Researcher: The target is a DUF4440 domain-containing protein from Necator americanus.

Target sequence: MGSSPEAKSILAPLILEMKESLEEGNIDKIAAFYDPDAVFIEIGKSGVWGKEIKPKLMEWDQRLGKTTYKPTEEKYEMAGDYIIITMNVDVKSEKMGDIKMKITQIWRKSNNTYLIMHDEFAVL

Starting nanobody, numbered sequentially: QVQLQESGGGLVQPGGSLRLSCAASGSSFTILRAGWYRQTPGNQRELVATIFRDGGIIYADSLKGRFTISRENAENTVYLQMNSLKPEDTAIYYCKYLVSLEGYGVGLYWGQGTQVTVSS

Here is the predicted structure of the unmutated complex.
């Protein structure tokens, strides 16, 4: 699957803002990226949707403590009003050490921005 | 528990049409997303189409408008209308449901697969 320069141009600023929000531990900012109908899935472990996403984000924030996130190998695909991104993320976590994640997200155009409809990840 | 029942596959000539269906049944659940994937021997399953809870749809680019996904919410059934079929569409087609089960959270369910063969 190739990578779309257009999709990257649109989504990369949002990915950076989300990274910053995650590193701040600002749950309200993180949750605001999710569409009300979004799903949040840890592959093979758990999945929540909608209003249950914010509590799950709080759970992860508590487990990880202070963090830094480094996305790598990002691949972007445009599909109409949707952008699909697949990436690896290296996380340095105060409480859990170095963690590698593989993430797939689907973002959808909403007004003048994009919101996450699907956030799926595996801890490697 | 959710059970998926796929139907509608079979042998068809090039240029023909098929309509696949996949009904979900089981305990009380909410359908969050449903879709169709296909797989040829030795390859990973590839997305064909998916439909979100709010009606938004994604199609794989390679279909060039030949396939249409739809659903009937009253019967928890998703359909794939496949037109202008070509030999390269020969594959096992799987439905995939993403559902929320009260008390258990979000789960992924795959159908058993239905063979579509496009041949003279």
């Amino acid at each position: 699957m190739g990578s779309s320069p257009e999709a990257k141009s649109i989504l990369a600023p949002l990915i950076l803002e989300m990274k910053e929000s995650l590193e701040e531990g600002n749950i309200d900012k993180i949750a605001a990226f999710y569409d009300p109908d979004a799903v949040f899935i840890e592959i093979g472990k758990s999945g929540v949707w909608g209003k249950e996403i914010k509590p799950k984000l709080m759970e992860w924030d508590q487990r990880l403590g202070k963090t830094t996130y480094k996305p790598t190998e990002e691949k972007y695909e445009m599909a109409g009003d949707y952008i699909i991104i697949t990436m690896n993320v290296d996380v340095k976590s105060e409480k859990m050490g170095d963690i590698k994640m593989k993430i797939t997200q689907i973002w959808r155009k909403s007004n003048n921005t994009y919101l996450i409809m699907h956030d799926e990840f595996a801890v490697l | 528990q959710v059970q998926l029942q796929e139907s509608g596959g079979g042998l068809v000539q090039p240029g023909g049409s098929l309509r696949l269906s996949c009904a979900a049944s089981g305990s009380s659940f909410t359908i969050l997303r449903a879709g169709w994937y296909r797989q040829t021997p030795g390859n990973q399953r590839e997305l064909v189409a998916t439909i979100f809870r709010d009606g938004g749809i994604i199609y794989a680019d390679s279909l060039k408008g030949r396939f249409t996904i739809s659903r009937e919410n009253a019967e928890n059934t998703v359909y794939l209308q496949m037109n202008s079929l070509k030999p390269e569409d020969t594959a096992i087609y799987y439905c995939k449901y993403l559902v929320s089960l009260e008390g258990y959270g979000v789960g992924l369910y795959w159908g058993q697969g239905t063979q579509v063969t496009v041949s003279s």

Modeller: Every structure here is modelled, and every binding effect is a prediction rather than a measurement.

Researcher: Does the binder with Ile58→Trp + Leu98→Ile bind less or more avidly than the starting design, our reference?

Modeller: Less avidly, by prediction. In CDR2, Trp58 keeps target Tyr82 but trades Ile106 for Ala79 and Ile84. In CDR3, Ile98 keeps target Ile41 and loses Val39. Either substitution could be responsible.

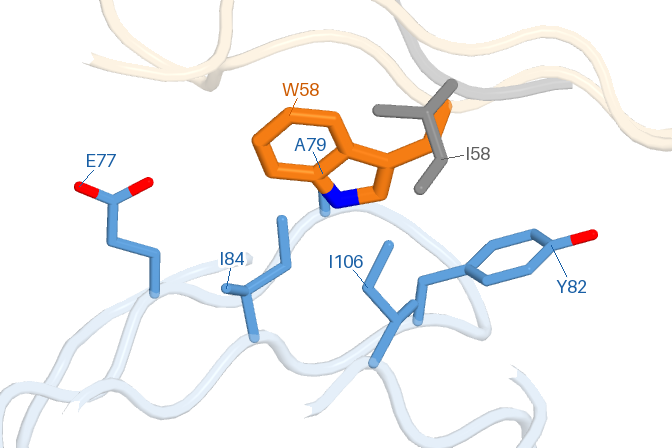
Ile58→Trp near target Ala79, Tyr82, Ile84 and Ile106, with the old side chain gray, the new one orange and target residues blue. The close-ups each come from a single predicted structure, whose polar contacts are dashed; the description keeps to bonds found in a majority of the models.

Researcher: Does Leu98→Met bind better or worse?

Modeller: Better; predicted binding improves, and this becomes the reference. Met98 also keeps target Val39 while losing Ile41. Its flexible, unbranched chain may fit this hydrophobic patch more comfortably, though the contacts alone don't explain the gain.

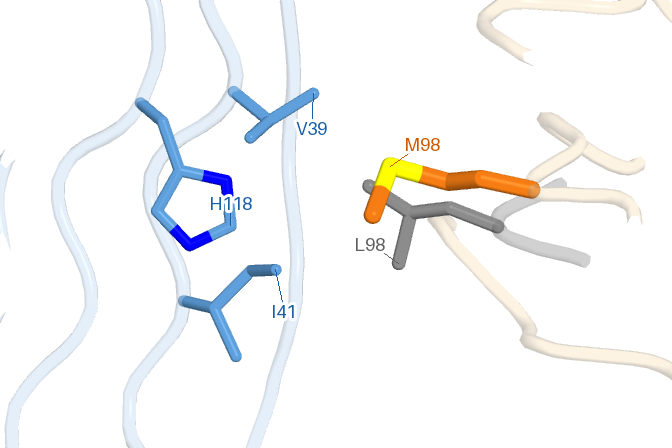
Leu98→Met beside target Val39, Ile41 and His118.

Researcher: Would adding Ile58→Leu give me a better binder?

Modeller: Yes, a better predicted binder, so it is carried forward. Where isoleucine rests only against target Tyr82, leucine also reaches target Ile106, and the backbone of binder Ile57 gains a hydrogen bond to that tyrosine. Moving the branch point outward may let CDR2 settle more snugly.

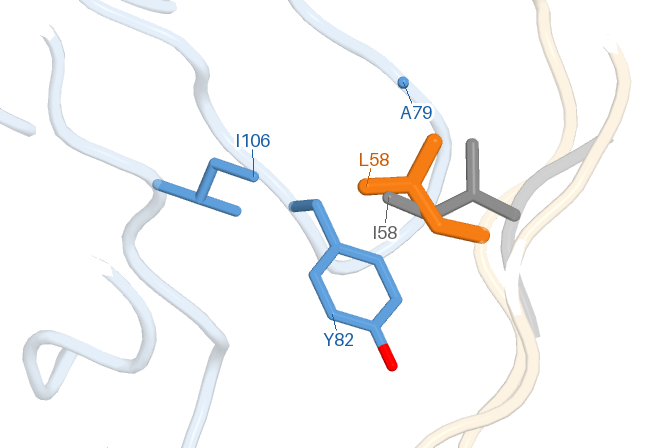
Ile58→Leu beside target Ala79, Tyr82 and Ile106.

Researcher: How does Gly56→Glu affect complex formation?

Modeller: It is predicted to be strongly disfavoured. Glycine only grazes target Tyr82 and Arg108, whereas glutamate lies against that arginine without forming a salt bridge. The loop may need glycine's small size or backbone freedom.

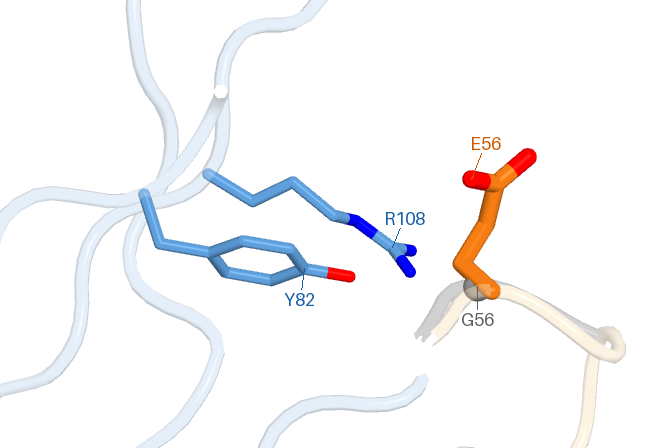
Gly56→Glu near target Tyr82 and Arg108.

Researcher: Is Leu32→Gly + Ile57→Pro beneficial, detrimental or neutral?

Modeller: Detrimental, in the model. Glycine in CDR1 gives up leucine's packing against target Trp49. Proline, which has no amide hydrogen and restricts the backbone, loses the hydrogen bond to target Tyr82. Both losses may matter.

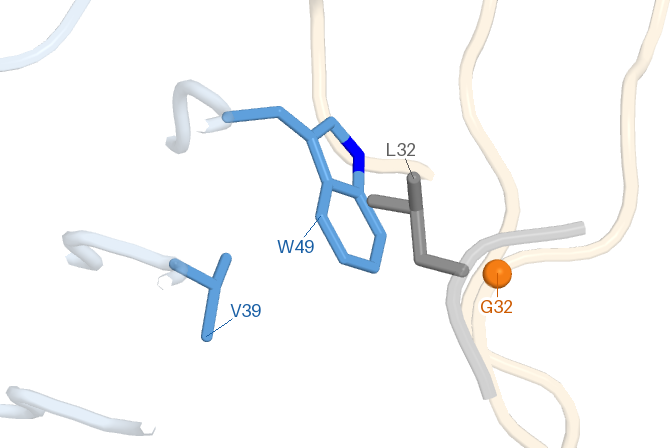
Leu32→Gly near target Val39 and Trp49.

Researcher: Does Arg33→Ser + Ile57→Leu bind less or more avidly?

Modeller: About equally, by prediction, so the reference stays. Serine loses arginine's contact with target Val39 and its hydrogen bonds to target His118 and the Met117 backbone. Leu57 preserves the backbone bond to target Tyr82. New packing elsewhere, including binder Met98 against target His118, may compensate.

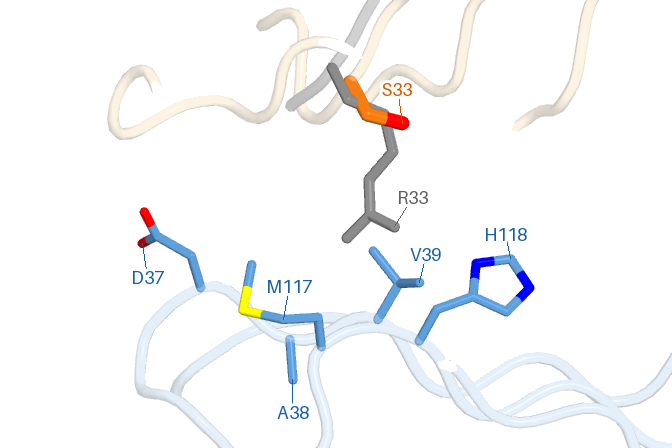
Arg33→Ser near target Val39, Met117 and His118.

Researcher: I'm considering ordering Arg33→His. Is it better or worse?

Modeller: Neither; predicted binding is about the same, and arginine stays. Histidine still meets target Val39, but hydrogen-bonds to the target's Asp37 backbone instead of Met117 and His118. Arginine's particular bonds appear replaceable.

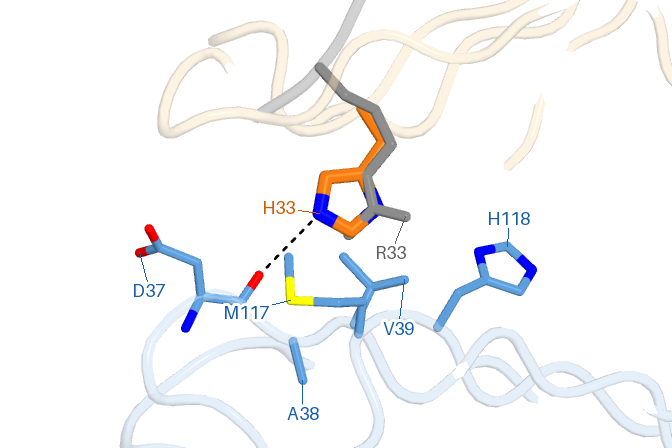
Arg33→His near target Asp37, Val39, Met117 and His118.

Researcher: Would Asp54→Asn give me a better binder?

Modeller: No, a far worse one is predicted. Neutral asparagine removes a negative charge near target Asp35 and Asp37, but also the salt bridge to target Arg108. Since the two side chains are similar in size, that bridge probably outweighs the repulsion.

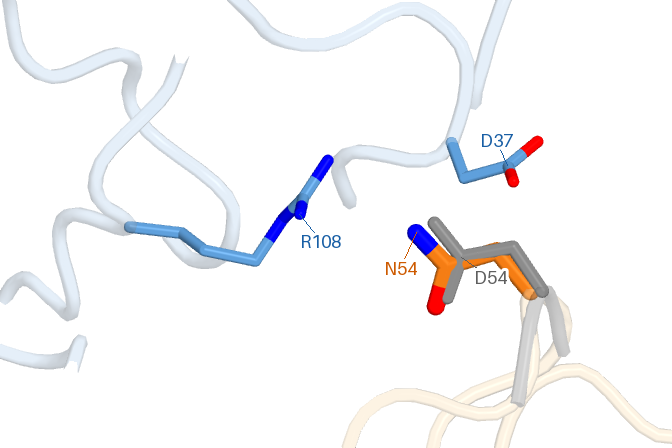
Asp54→Asn near target Asp37 and Arg108.

Researcher: Predict the effect of binder Val106→Asp on complex formation.

Modeller: It is predicted to be essentially unaffected, and valine stays. Valine lies along target Gly47, Val48 and Trp49, pairing backbones with Gly47. Aspartate instead meets target Ile43 and Ser46 and hydrogen-bonds to the Gly44 backbone. This alternative arrangement may offset the losses.

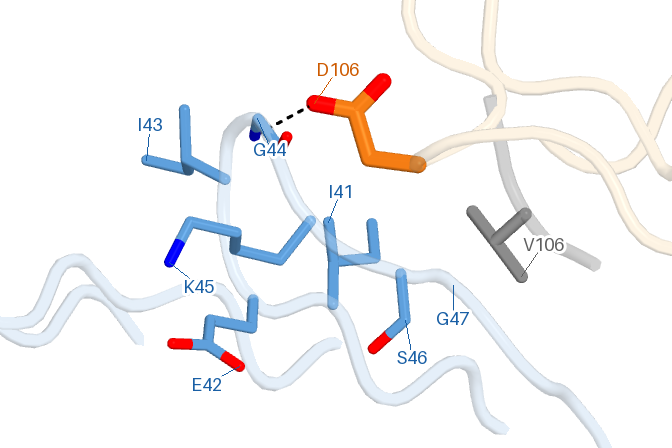
Val106→Asp, with the old binder laid onto the new pose, near target Ile43, Gly44, Ser46 and Gly47.

Researcher: Choose a label for Leu32→Asp: beneficial, detrimental or neutral.

Modeller: Strongly detrimental, as computed. Packing against target Trp49 disappears, as does the salt bridge from binder Arg53 to target Asp37. A new bridge between binder Lys96 and target Glu120 doesn't rescue the design. A carboxylate probably suits this aromatic surface poorly.

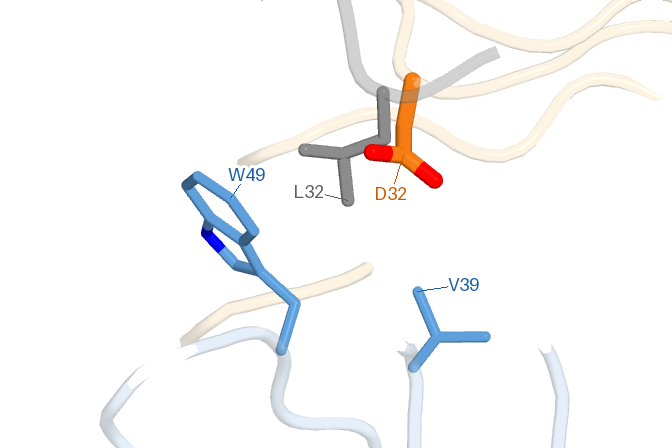
Leu32→Asp near target Val39 and Trp49.

Researcher: Does Tyr59→Trp bind less or more avidly than the reference?

Modeller: About equally in the prediction, so it isn't kept. Either ring only brushes target Ala79, so the larger one seems to have little extra surface to cover.

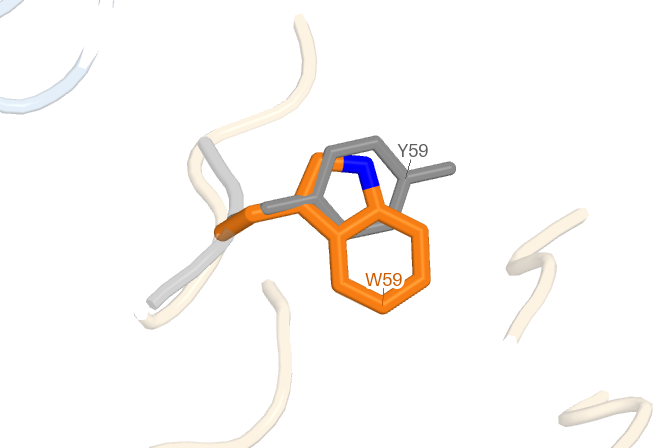
Tyr59→Trp, with no target residue close enough to be drawn.

Researcher: Is Leu32→Ile + Gly105→Val better or worse?

Modeller: Better; predicted binding improves, and both join the reference. Ile32 maintains the packing against target Trp49, while Val105 only skims target Gly47 and Trp49. Its neighbour, binder Tyr104, gains packing and a backbone-to-backbone hydrogen bond with Trp49. Valine may steady an extended CDR3 conformation, but neither substitution can be credited separately.

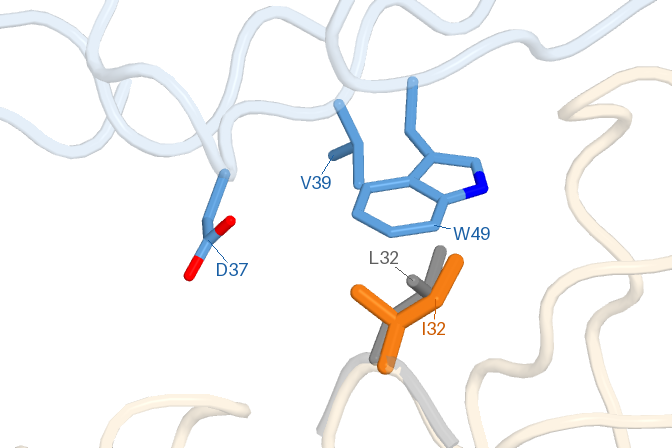
Leu32→Ile near target Asp37, Val39 and Trp49.

Researcher: Would ordering Met98→Ala give me a better binder?

Modeller: No, a worse one is expected. Methionine reaches target Val39, whereas alanine makes no consistent contact with the target. A lone methyl group seems too short to fill the space.

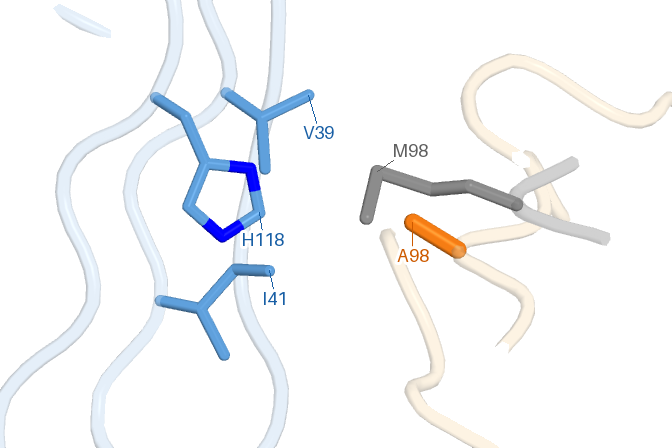
Met98→Ala near target Val39, Ile41 and His118.

Researcher: What does Arg53→Leu + Val106→Asp do to complex formation?

Modeller: It is predicted to be strongly disfavoured. Leu53 keeps contact with target Trp49 but loses the salt bridge to Asp37. Binder Asp106 finds no stable partner this time, and binder Tyr104 lets go of Trp49. The lost bridge is a plausible cause, but Val106→Asp was neutral in a different CDR3 background, so it may contribute here.

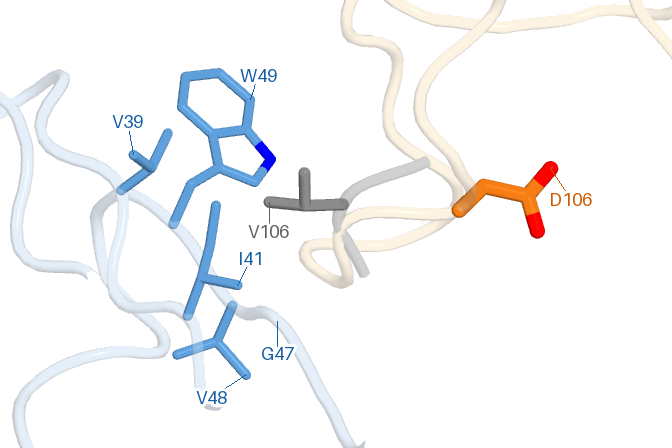
Val106→Asp near target Val39, Gly47, Val48 and Trp49.

Researcher: Is Tyr104→Leu beneficial, detrimental or neutral?

Modeller: Detrimental, by prediction. Tyrosine spans target Trp49, Lys51 and Glu52 and pairs backbones with Trp49; leucine retains only Glu52. The broad ring probably helps hold the backbone in place for that bond.

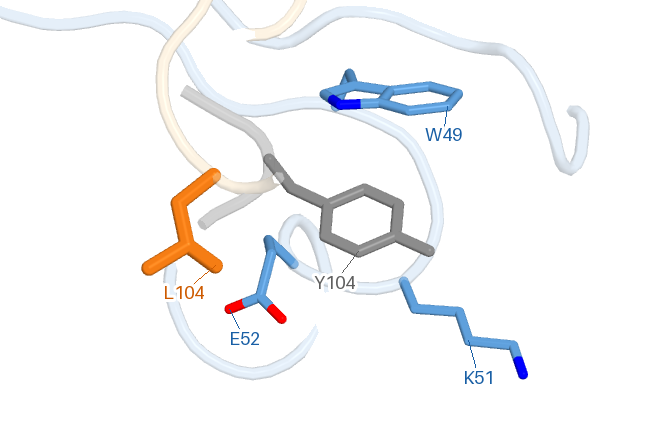
Tyr104→Leu beside target Trp49, Lys51 and Glu52.

Researcher: Does Leu58→Val bind less or more avidly?

Modeller: Much less avidly, in the model. Valine keeps target Tyr82 but no longer reaches target Ile106, and binder Ile57 loses its backbone bond to the tyrosine. Both shorter reach and branching next to the backbone may hurt.

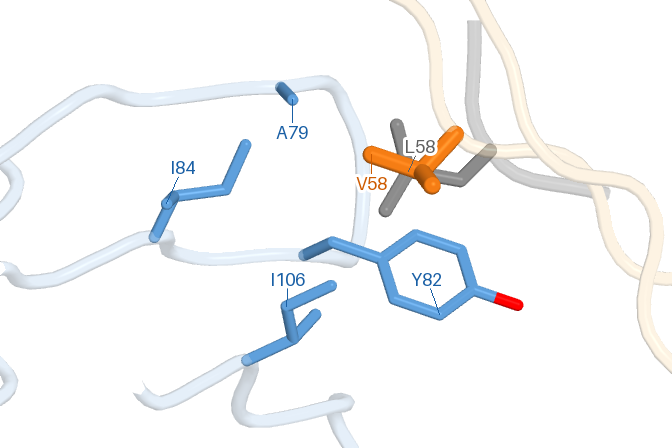
Leu58→Val near target Ala79, Tyr82, Ile84 and Ile106.

Researcher: Does Leu58→Ile + Tyr104→Leu bind better or worse?

Modeller: Far worse; predicted binding drops sharply. Leu104 again retains only target Glu52. Ile58 still touches target Tyr82 and Ile106, but the backbone bond from binder Ile57 is gone. The drop exceeds that for Tyr104→Leu alone, suggesting that shape matters at position 58 even at equal size.

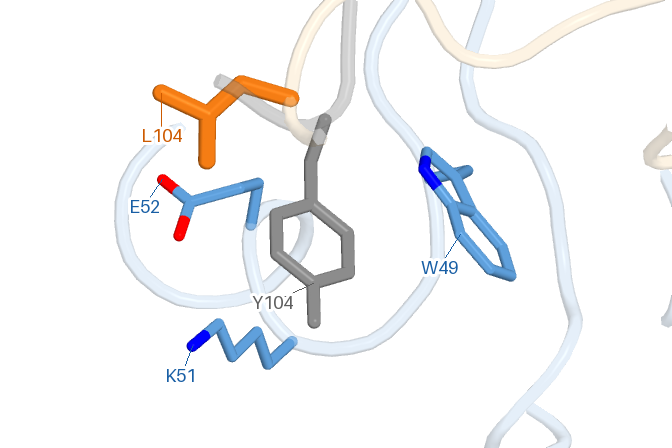
Tyr104→Leu near target Trp49, Lys51 and Glu52.

Researcher: Which design is best overall?

Modeller: The one carrying Leu32→Ile + Ile58→Leu + Leu98→Met + Gly105→Val. It is predicted to bind far better than the starting nanobody, and its interface is modelled with confidence.

Its sequence: QVQLQESGGGLVQPGGSLRLSCAASGSSFTIIRAGWYRQTPGNQRELVATIFRDGGILYADSLKGRFTISRENAENTVYLQMNSLKPEDTAIYYCKYMVSLEGYVVGLYWGQGTQVTVSS

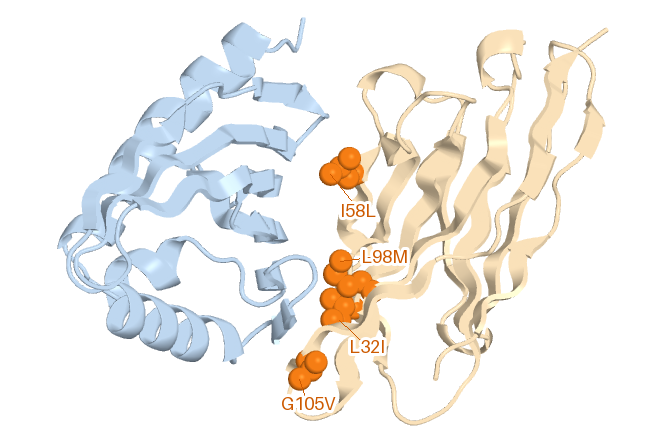
The whole final complex, with the target pale blue, the binder pale orange and side chains that differ from the start as orange spheres.

Researcher: What does this target want from a binder?

Modeller: The predictions favour hydrophobic and aromatic cover around target Trp49, supplied by binder Ile32, Tyr104 and Val106, with CDR3 pairing its backbone with target Gly47 and Trp49. Binder Ile32 and Val105 are supported as a pair. Leucine is preferred at binder position 58, against target Tyr82 and Ile106, and methionine at 98, against target Val39.

They also favour complementary charges in CDR2: binder Asp54 for target Arg108 and, less certainly, binder Arg53 for target Asp37. Binder positions 33 and 59 tolerate the substitutions tried, without gaining from them.

In the binder, the predictions argue against aspartate at 32, glutamate in place of Gly56, neutralising Asp54, isoleucine or valine at 58, trimming Met98 to alanine, and exchanging the ring of Tyr104 for leucine.